# Designing a nanobody against a Rhodanobacteraceae antitoxin protein

The target is the antitoxin Xre/MbcA/ParS-like toxin-binding domain-containing protein from Rhodanobacteraceae.

Target sequence: MRQAVRSSKASDSLRNVSEELRGLDRVRDAAVQRAFSVLEEQHAAIAHLVIQSIGDRQRAARWMCMHQRAFGGRSAYDLLAEGDVDTVCDRLTANMPVPTIASQRDAAY

Starting nanobody, numbered sequentially along the chain: QLQLVESGGGLVQAGGSMRLSCAASRNIGGFLTGWHRQAPGKQRELVAKIYESWTKYADSVKGRFTISRDNTKNTVYLQMNSLKVEDTAVYYCAAFNYGGGAYYWGQGTQVTVSS

Modelled complex:
């Protein structure tokens, strides 16, 4: 009796914990994707830049939500909400280095 | 495999205006493009860059210079107004392709601002 009840109850308990956490992950993932759709509508250039820089839309959407040391522990959305577009886009466009004369010659190849 | 050719430079009086053009040899959609400049004895510095509708300017040129791009002509422009002697430099067009990681520069055009 106790073993059968405990086995069913322990299985339900950990299974319920796992299902609850997965459910929250799914809700968060959906919200992450919806947030990126808002970005695409309101700041299309930024959304395209994140996709290009990060690699694909799904990863770009998650990148926008990550807390980053470069942003003082804030997310890209936190900066945009404060009106700081330039810090986010500077991060994403840092691949445009300032060459020296030697670098200019090398860049031709 | 992208060639960039700057034009429009020359001599201009302080307070004057000048427009630089950068003709690309092929479509530059999806590229990060911009202008840098190098004054004698100084390091090359960013002047302005543009990706689609997003633009960024060096503090020293904000309000005076405007970067724009016409993708149908594969051309990047720099409109320079209220020019100062300190704007004297060789101006370089640059383009970066995220897809290939390739970075391209033009040969530069001289801008000389006389007082």

Every structure and every change in binding described here is a prediction, not a measurement.

## CDR2 and the target's helices

Problem: Is predicted binding to the target diminished in the Y51Q variant?

Solution: Yes, diminished, so the starting design remains the template, the best design so far and the basis of the next trial. Binder Y51 rests against target H48 and L49, while glutamine yields no reliable pose. This helical surface probably prefers a broad ring to a flexible, polar amide.

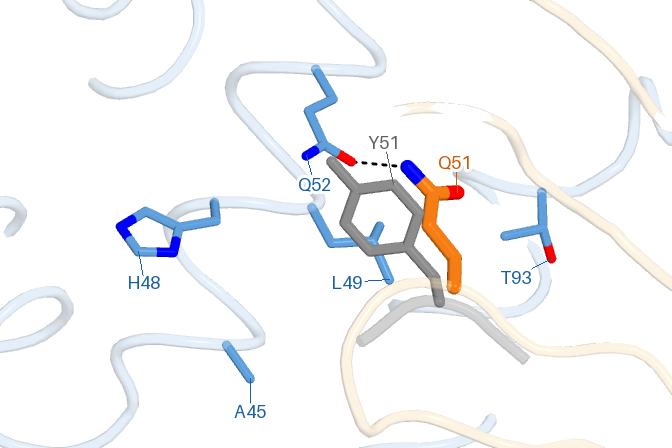
Y51Q, with the old side chain in gray, the new one in orange and target residues, including H48 and L49, in blue. Dashes in these pictures mark polar contacts in a single prediction; the text counts only contacts that most of the models share.

Problem: Does K56R favour predicted binding or disfavour it?

Solution: Favours it, and R56 enters the template. Lysine forms a salt bridge with target D90; arginine keeps it and also contacts target D86. Its wider charged group seems suited to spanning two aspartates one helical turn apart.

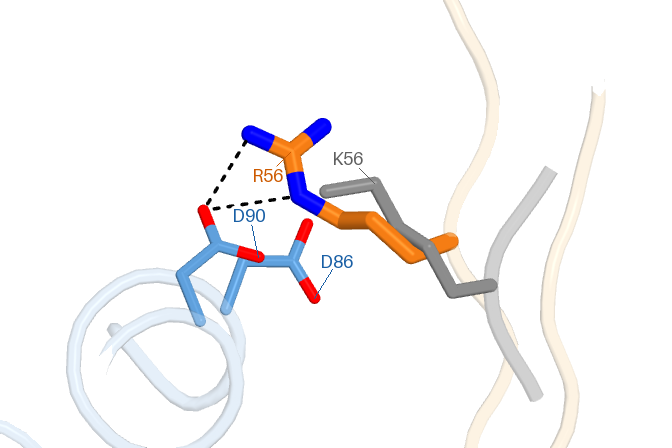
K56R with target D86 and D90.

Problem: S53T: keep or toss, binding-wise?

Solution: Either. Predicted binding is about the same, and the template retains serine. Both side chains only graze target A45, so the added methyl group apparently has little to engage.

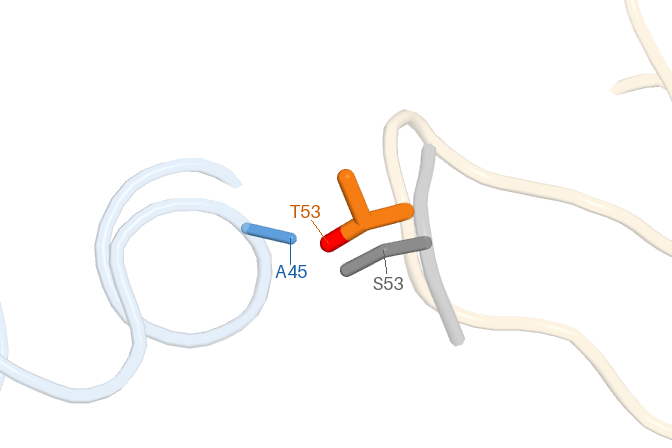
S53T beside target A45.

## The rings around target L49

Problem: Consider Y51I/Y98L. Is it expected to raise, lower or preserve binding?

Solution: It lowers predicted binding sharply and is dropped. Binder Y51 and CDR3's Y98 both contact target L49, and Y98 also lies against target Q52 and S53. With two aliphatic replacements, no credible pose emerges. Hydrophobicity alone appears insufficient, though the loss cannot be assigned to either substitution.

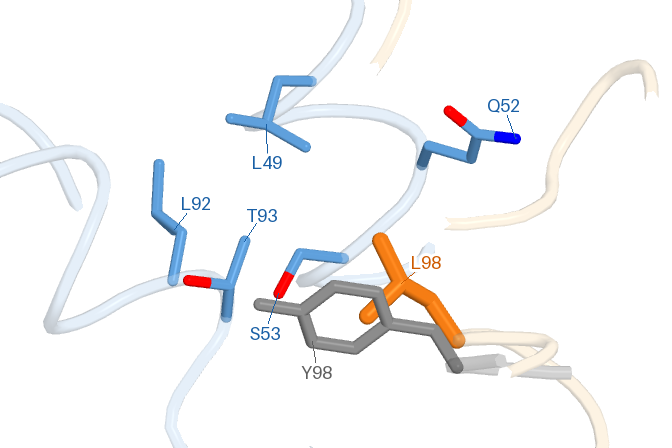
Y98L with target L49, Q52, S53 and L92.

Problem: Would ordering Y51F/Y98F give me a better binder than I have now?

Solution: Yes, a better predicted binder, and it becomes the template. Both phenylalanines retain the tyrosines' packing partners, and binder W54 gains contact with target L49. The hydrogen bond from binder Y98 to the backbone of target L92 disappears, as does one from binder Y103 to the backbone of target P97. The rings seem to matter more than their hydroxyls, perhaps because polar groups are costly to bury, but the gain belongs to the pair.

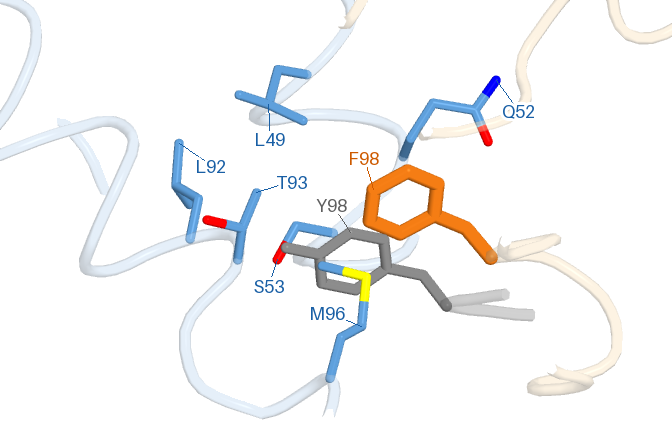
Y98F with target L49, Q52, S53 and L92.

## Polar contacts and the rim

Problem: For binding to the target, is E52R/R56Y an upgrade or a downgrade?

Solution: A large predicted downgrade, so the template stands. Binder E52 hydrogen-bonds to target H48, and R56 now forms salt bridges with both target D86 and D90. The variant has no dependable pose. It reverses one charge and removes another, and either could be damaging.

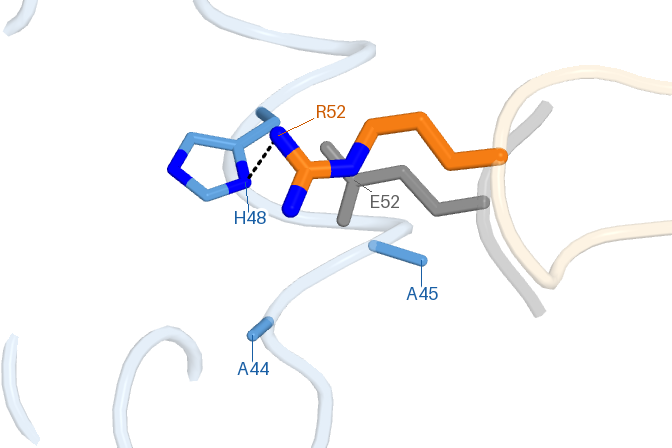
E52R with target A44, A45 and H48.

Problem: Is predicted binding diminished in the G30D/G99K variant?

Solution: No, it is about level, and the template is unchanged. In CDR1, glycine and aspartate alike only brush target Q52. In CDR3, G99 has no stable contact and lysine scarcely reaches that same glutamine. Neither new charge finds a firm partner.

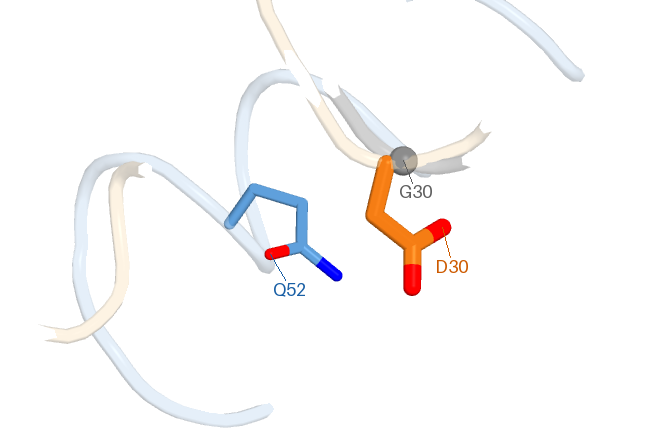
G30D near target Q52.

Problem: Does G30D/E52D favour predicted binding or disfavour it?

Solution: Neither, it seems, and the pair is not adopted. Binder D52 preserves glutamate's contacts with target A45 and H48, including the hydrogen bond. Binder D30 now hydrogen-bonds to target H48 and meets target Q52. However, binder W54 loses target L49 and R56 loses its packing against target D90, so the gains and losses may cancel.

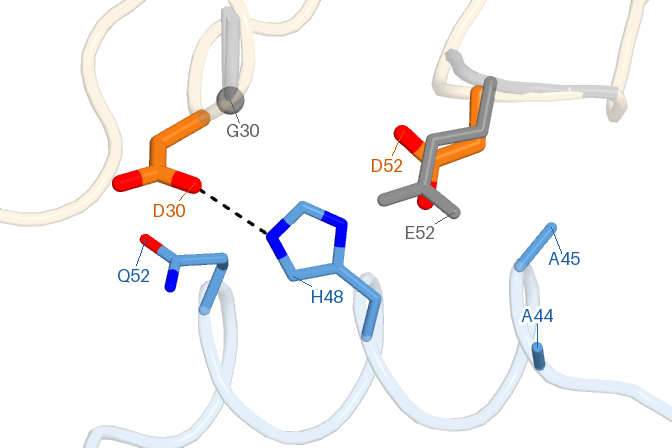
E52D and G30D with target A45, H48 and Q52.

Problem: E52S/F96I: keep or toss, binding-wise?

Solution: Toss; predicted binding worsens greatly. Serine still touches target A45 but gives up both the packing and the hydrogen bond with target H48. Binder I96 contacts target M96 as phenylalanine does, although binder Y103 loses that methionine. Losing H48 is a plausible cause, but F96I may contribute.

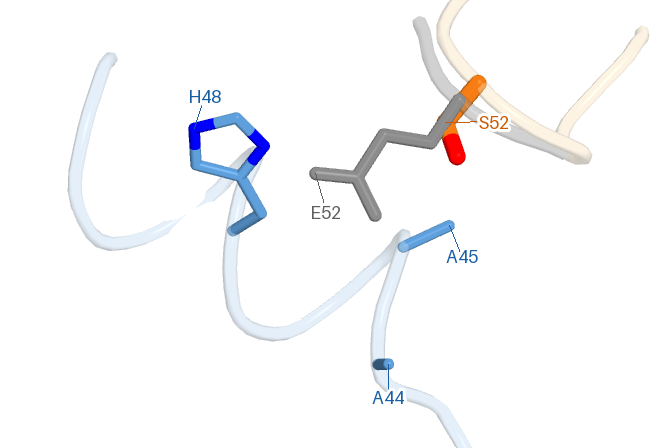
E52S with target A44, A45 and H48.

## Aromatic contacts in CDR2 and CDR3

Problem: Consider E52S/W54I. Does it raise, lower or preserve predicted binding?

Solution: Lowers it greatly, and the template stays. Serine again fails to hold target H48. Binder W54 covers target L49, C89 and T93 and hydrogen-bonds to target D86. Isoleucine keeps L49 and C89 but trades the others for target A45 and I46. Each substitution thus removes a hydrogen bond, which the new nonpolar contacts apparently cannot repay.

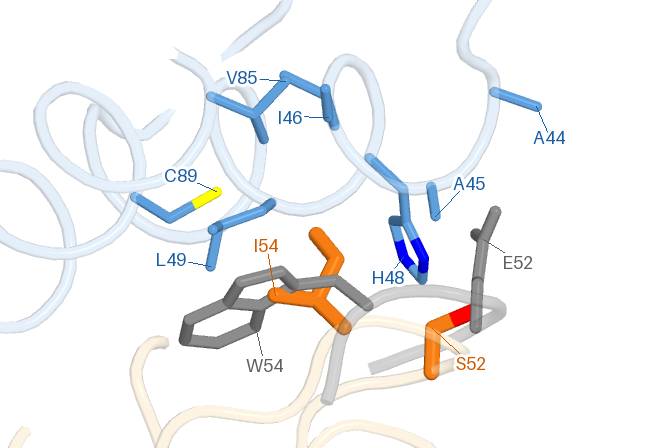
W54I and E52S with target A45, I46, H48, L49 and C89.

Problem: Would ordering Y103F give me a better binder than the template?

Solution: No, one predicted to be equivalent, so tyrosine stays. Either ring lies against M96 and P97 in the target's loop, suggesting that the hydroxyl adds little.

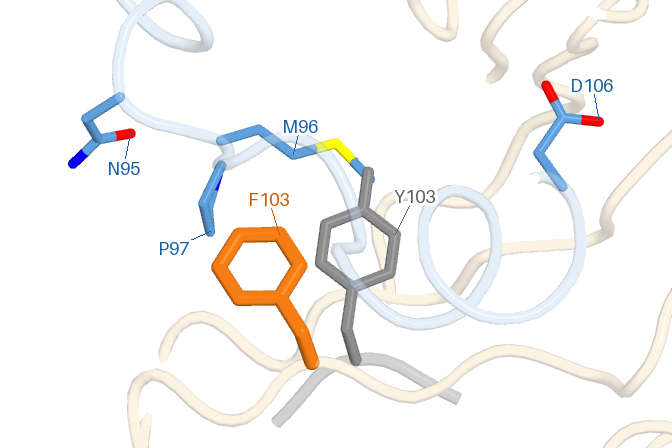
Y103F with target N95, M96 and P97.

Problem: Is F51L/Y103F an upgrade or a downgrade for binding?

Solution: A steep predicted downgrade, and it is set aside. The template's rings contact target H48 and L49 (from F51) and target M96 and P97 (from Y103), but the variant cannot be placed with confidence. Because Y103F alone is neutral, F51L is the likely cause. Leucine is hydrophobic but lacks the flat face that this site seems to need.

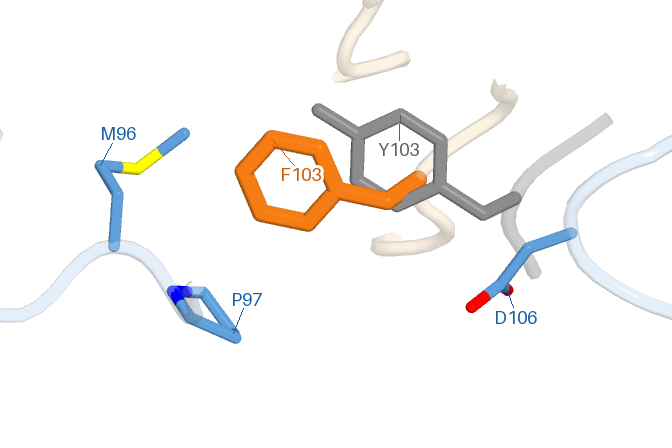
Y103F with target M96, P97 and D106.

Problem: Is predicted binding diminished in the W54I/F98H variant?

Solution: Yes, greatly, and the template is retained. Isoleucine again lacks tryptophan's contacts with target D86 and T93. In a shifted pose, histidine loses phenylalanine's contact with target L49 and hydrogen-bonds to the backbone of target S53 and I54. Either substitution may be responsible; new hydrogen bonds do not guarantee a better design.

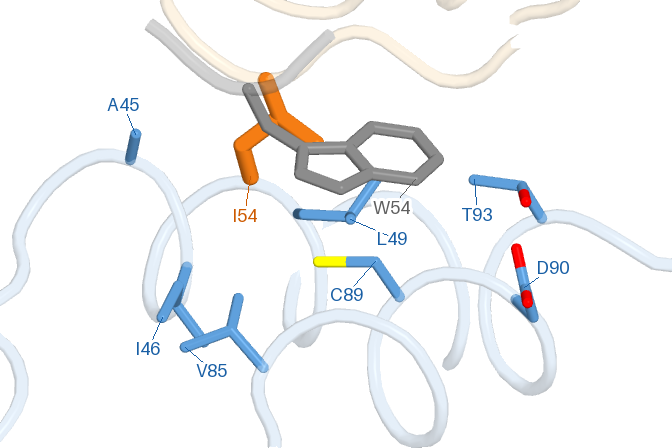
W54I with target A45, I46, L49, C89 and T93.

## Charges and glycines along the binder's loops

Problem: Does R56K/G101Q favour predicted binding or disfavour it?

Solution: Disfavours it, so neither substitution is kept. Lysine retains the salt bridge to target D90 but loses arginine's bridge to target D86. Binder G101 has no lasting contact, and glutamine only skims target N95, although binder F96 and Y103 gain contacts there. The earlier K56R result points to the return of lysine as the likelier cause.

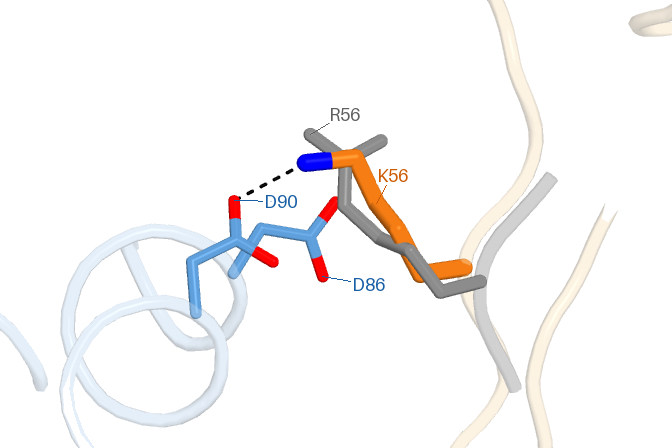
R56K with target D86 and D90.

Problem: G30D/S53D: keep or toss, binding-wise?

Solution: Toss; predicted binding worsens. Binder position 30 loses its faint contact with target Q52, while position 53 still only grazes target A45. These contacts do not explain the decline.

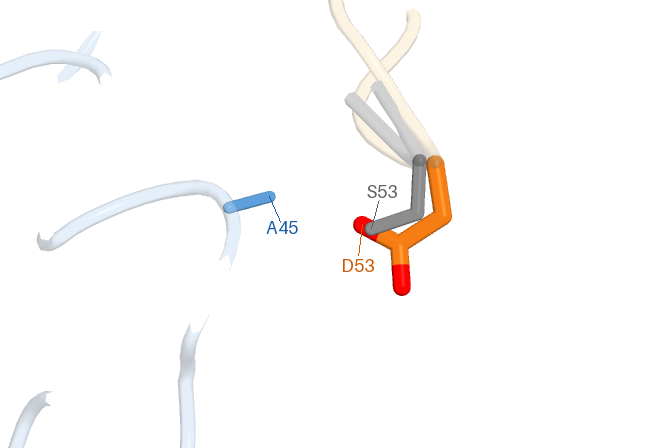
S53D beside target A45.

Problem: Consider E52D/G99K. Does it raise, lower or preserve predicted binding?

Solution: Raises it, and both substitutions join the template. The shorter acid keeps target A45 and the hydrogen bond to target H48, while lysine adds only a glancing contact with target Q52. The pose shifts, bringing binder framework residues H36 and L46 against target M96, and L46 against target P97, as binder W105 leaves target P99. This repacking may explain the gain. Neither substitution earns sole credit, since each is neutral when paired with G30D.

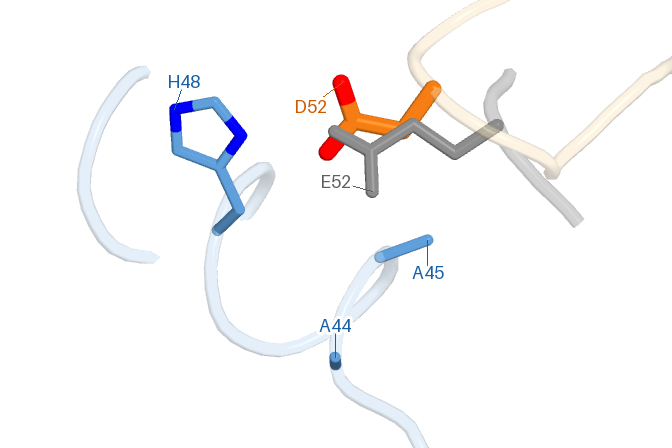
E52D with target A44, A45 and H48.

## The target's helices and adjoining loop

Problem: Would ordering D52I/A95Y give me a better binder than I have now?

Solution: No, a much worse one by prediction, so the template holds. Isoleucine still meets target A45 and H48 but cannot make aspartate's hydrogen bond. Binder A95 lightly touches target M96, whereas tyrosine finds no steady partner. The pose moves, and binder H36 and L46 lose their contacts with the target's loop. The missing bond, the added bulk or both could be at fault.

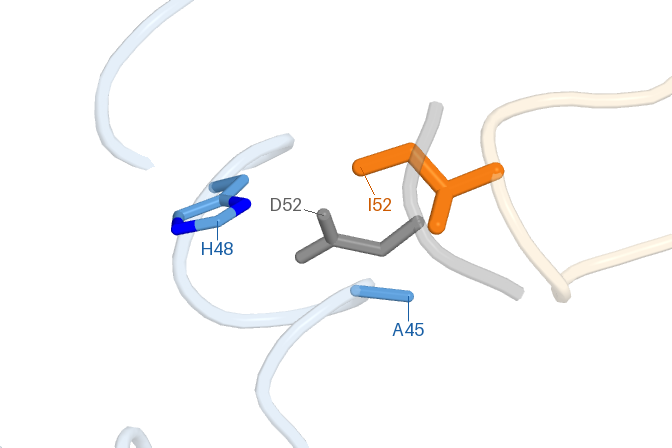
D52I with target A45 and H48.

Problem: For binding to the target, is W54L/Y103L an upgrade or a downgrade?

Solution: A predicted downgrade, and it is not carried forward. Binder L54 gives up target D86 and T93 for target A45, I46 and L49. Binder Y103 contacts target N95 and M96 and hydrogen-bonds to the N95 backbone, whereas L103 meets only target P97. The shifted pose also separates binder L46 from target M96 and P97. Smaller side chains seem unable to reproduce the rings' fit, though their separate effects are unknown.

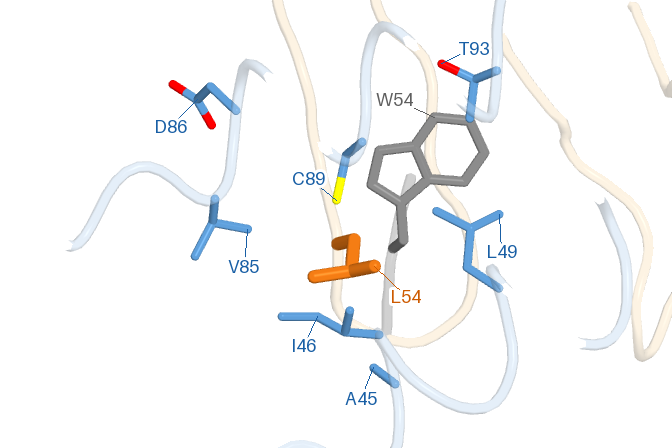
W54L with target A45, I46, L49, D86, C89 and T93.

Problem: Is predicted binding diminished in the A94V/F98Y variant?

Solution: Yes, diminished, leaving the template as it is. Valine presses against target M96, which alanine hardly reaches. Tyrosine keeps phenylalanine's packing and restores the hydrogen bond to the backbone of target L92. Yet the pose shifts, and binder H36 and L46 again lose the target's loop. Those losses may outweigh the local gains, with either substitution a possible cause.

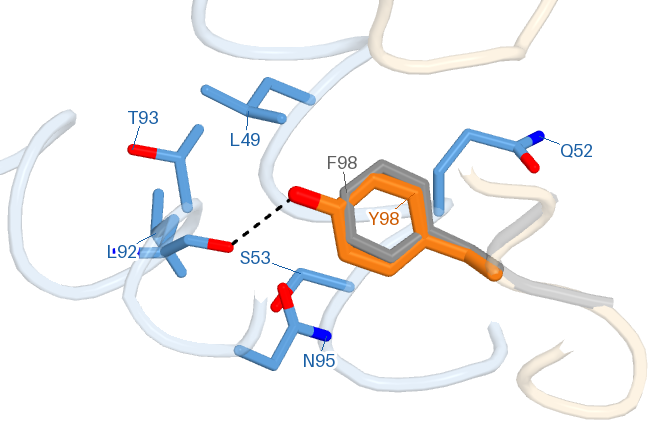
F98Y, with the old binder overlaid on the new pose, beside target L49, Q52, S53 and L92.

## The whole interface

The best design carries Y51F/E52D/K56R/Y98F/G99K. It is predicted to bind far better than the starting nanobody, with moderate confidence in the modelled interface.

Final sequence: QLQLVESGGGLVQAGGSMRLSCAASRNIGGFLTGWHRQAPGKQRELVAKIFDSWTRYADSVKGRFTISRDNTKNTVYLQMNSLKVEDTAVYYCAAFNFKGGAYYWGQGTQVTVSS

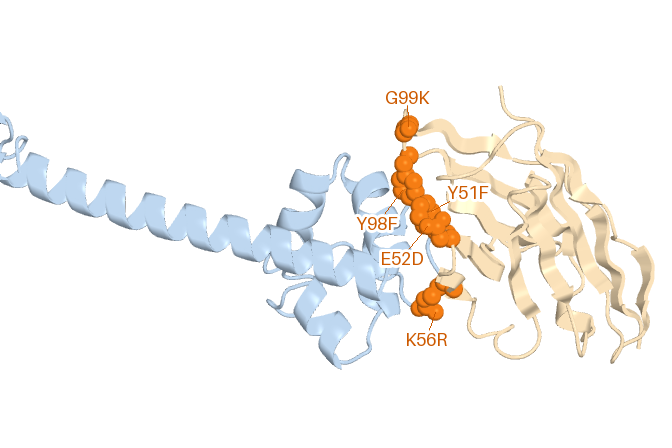
The final complex, with the target in pale blue, the binder in pale orange and side chains that differ from the start as orange spheres.

The predictions favour aromatic rings at binder positions 51 and 98, around target L49, with a pair of phenylalanines doing best. They favour an acid at binder position 52 to hydrogen-bond with target H48, tryptophan at 54 to span target D86, C89 and T93, and arginine at 56 to bridge target D86 and D90. The evidence is most direct at 51 and 56, since the others change only in pairs.

Target T93 and the following loop, especially M96, rest on binder L32, H36, L46, K49, F96 and Y103, where phenylalanine also serves at 103. Lysine at binder position 99 is favoured alongside D52, despite little contact of its own.

The predictions argue against replacing the interface rings with aliphatic or small polar side chains, removing the charges at binder positions 52 and 56, or adding a local contact at the expense of the framework's fit against the target's loop.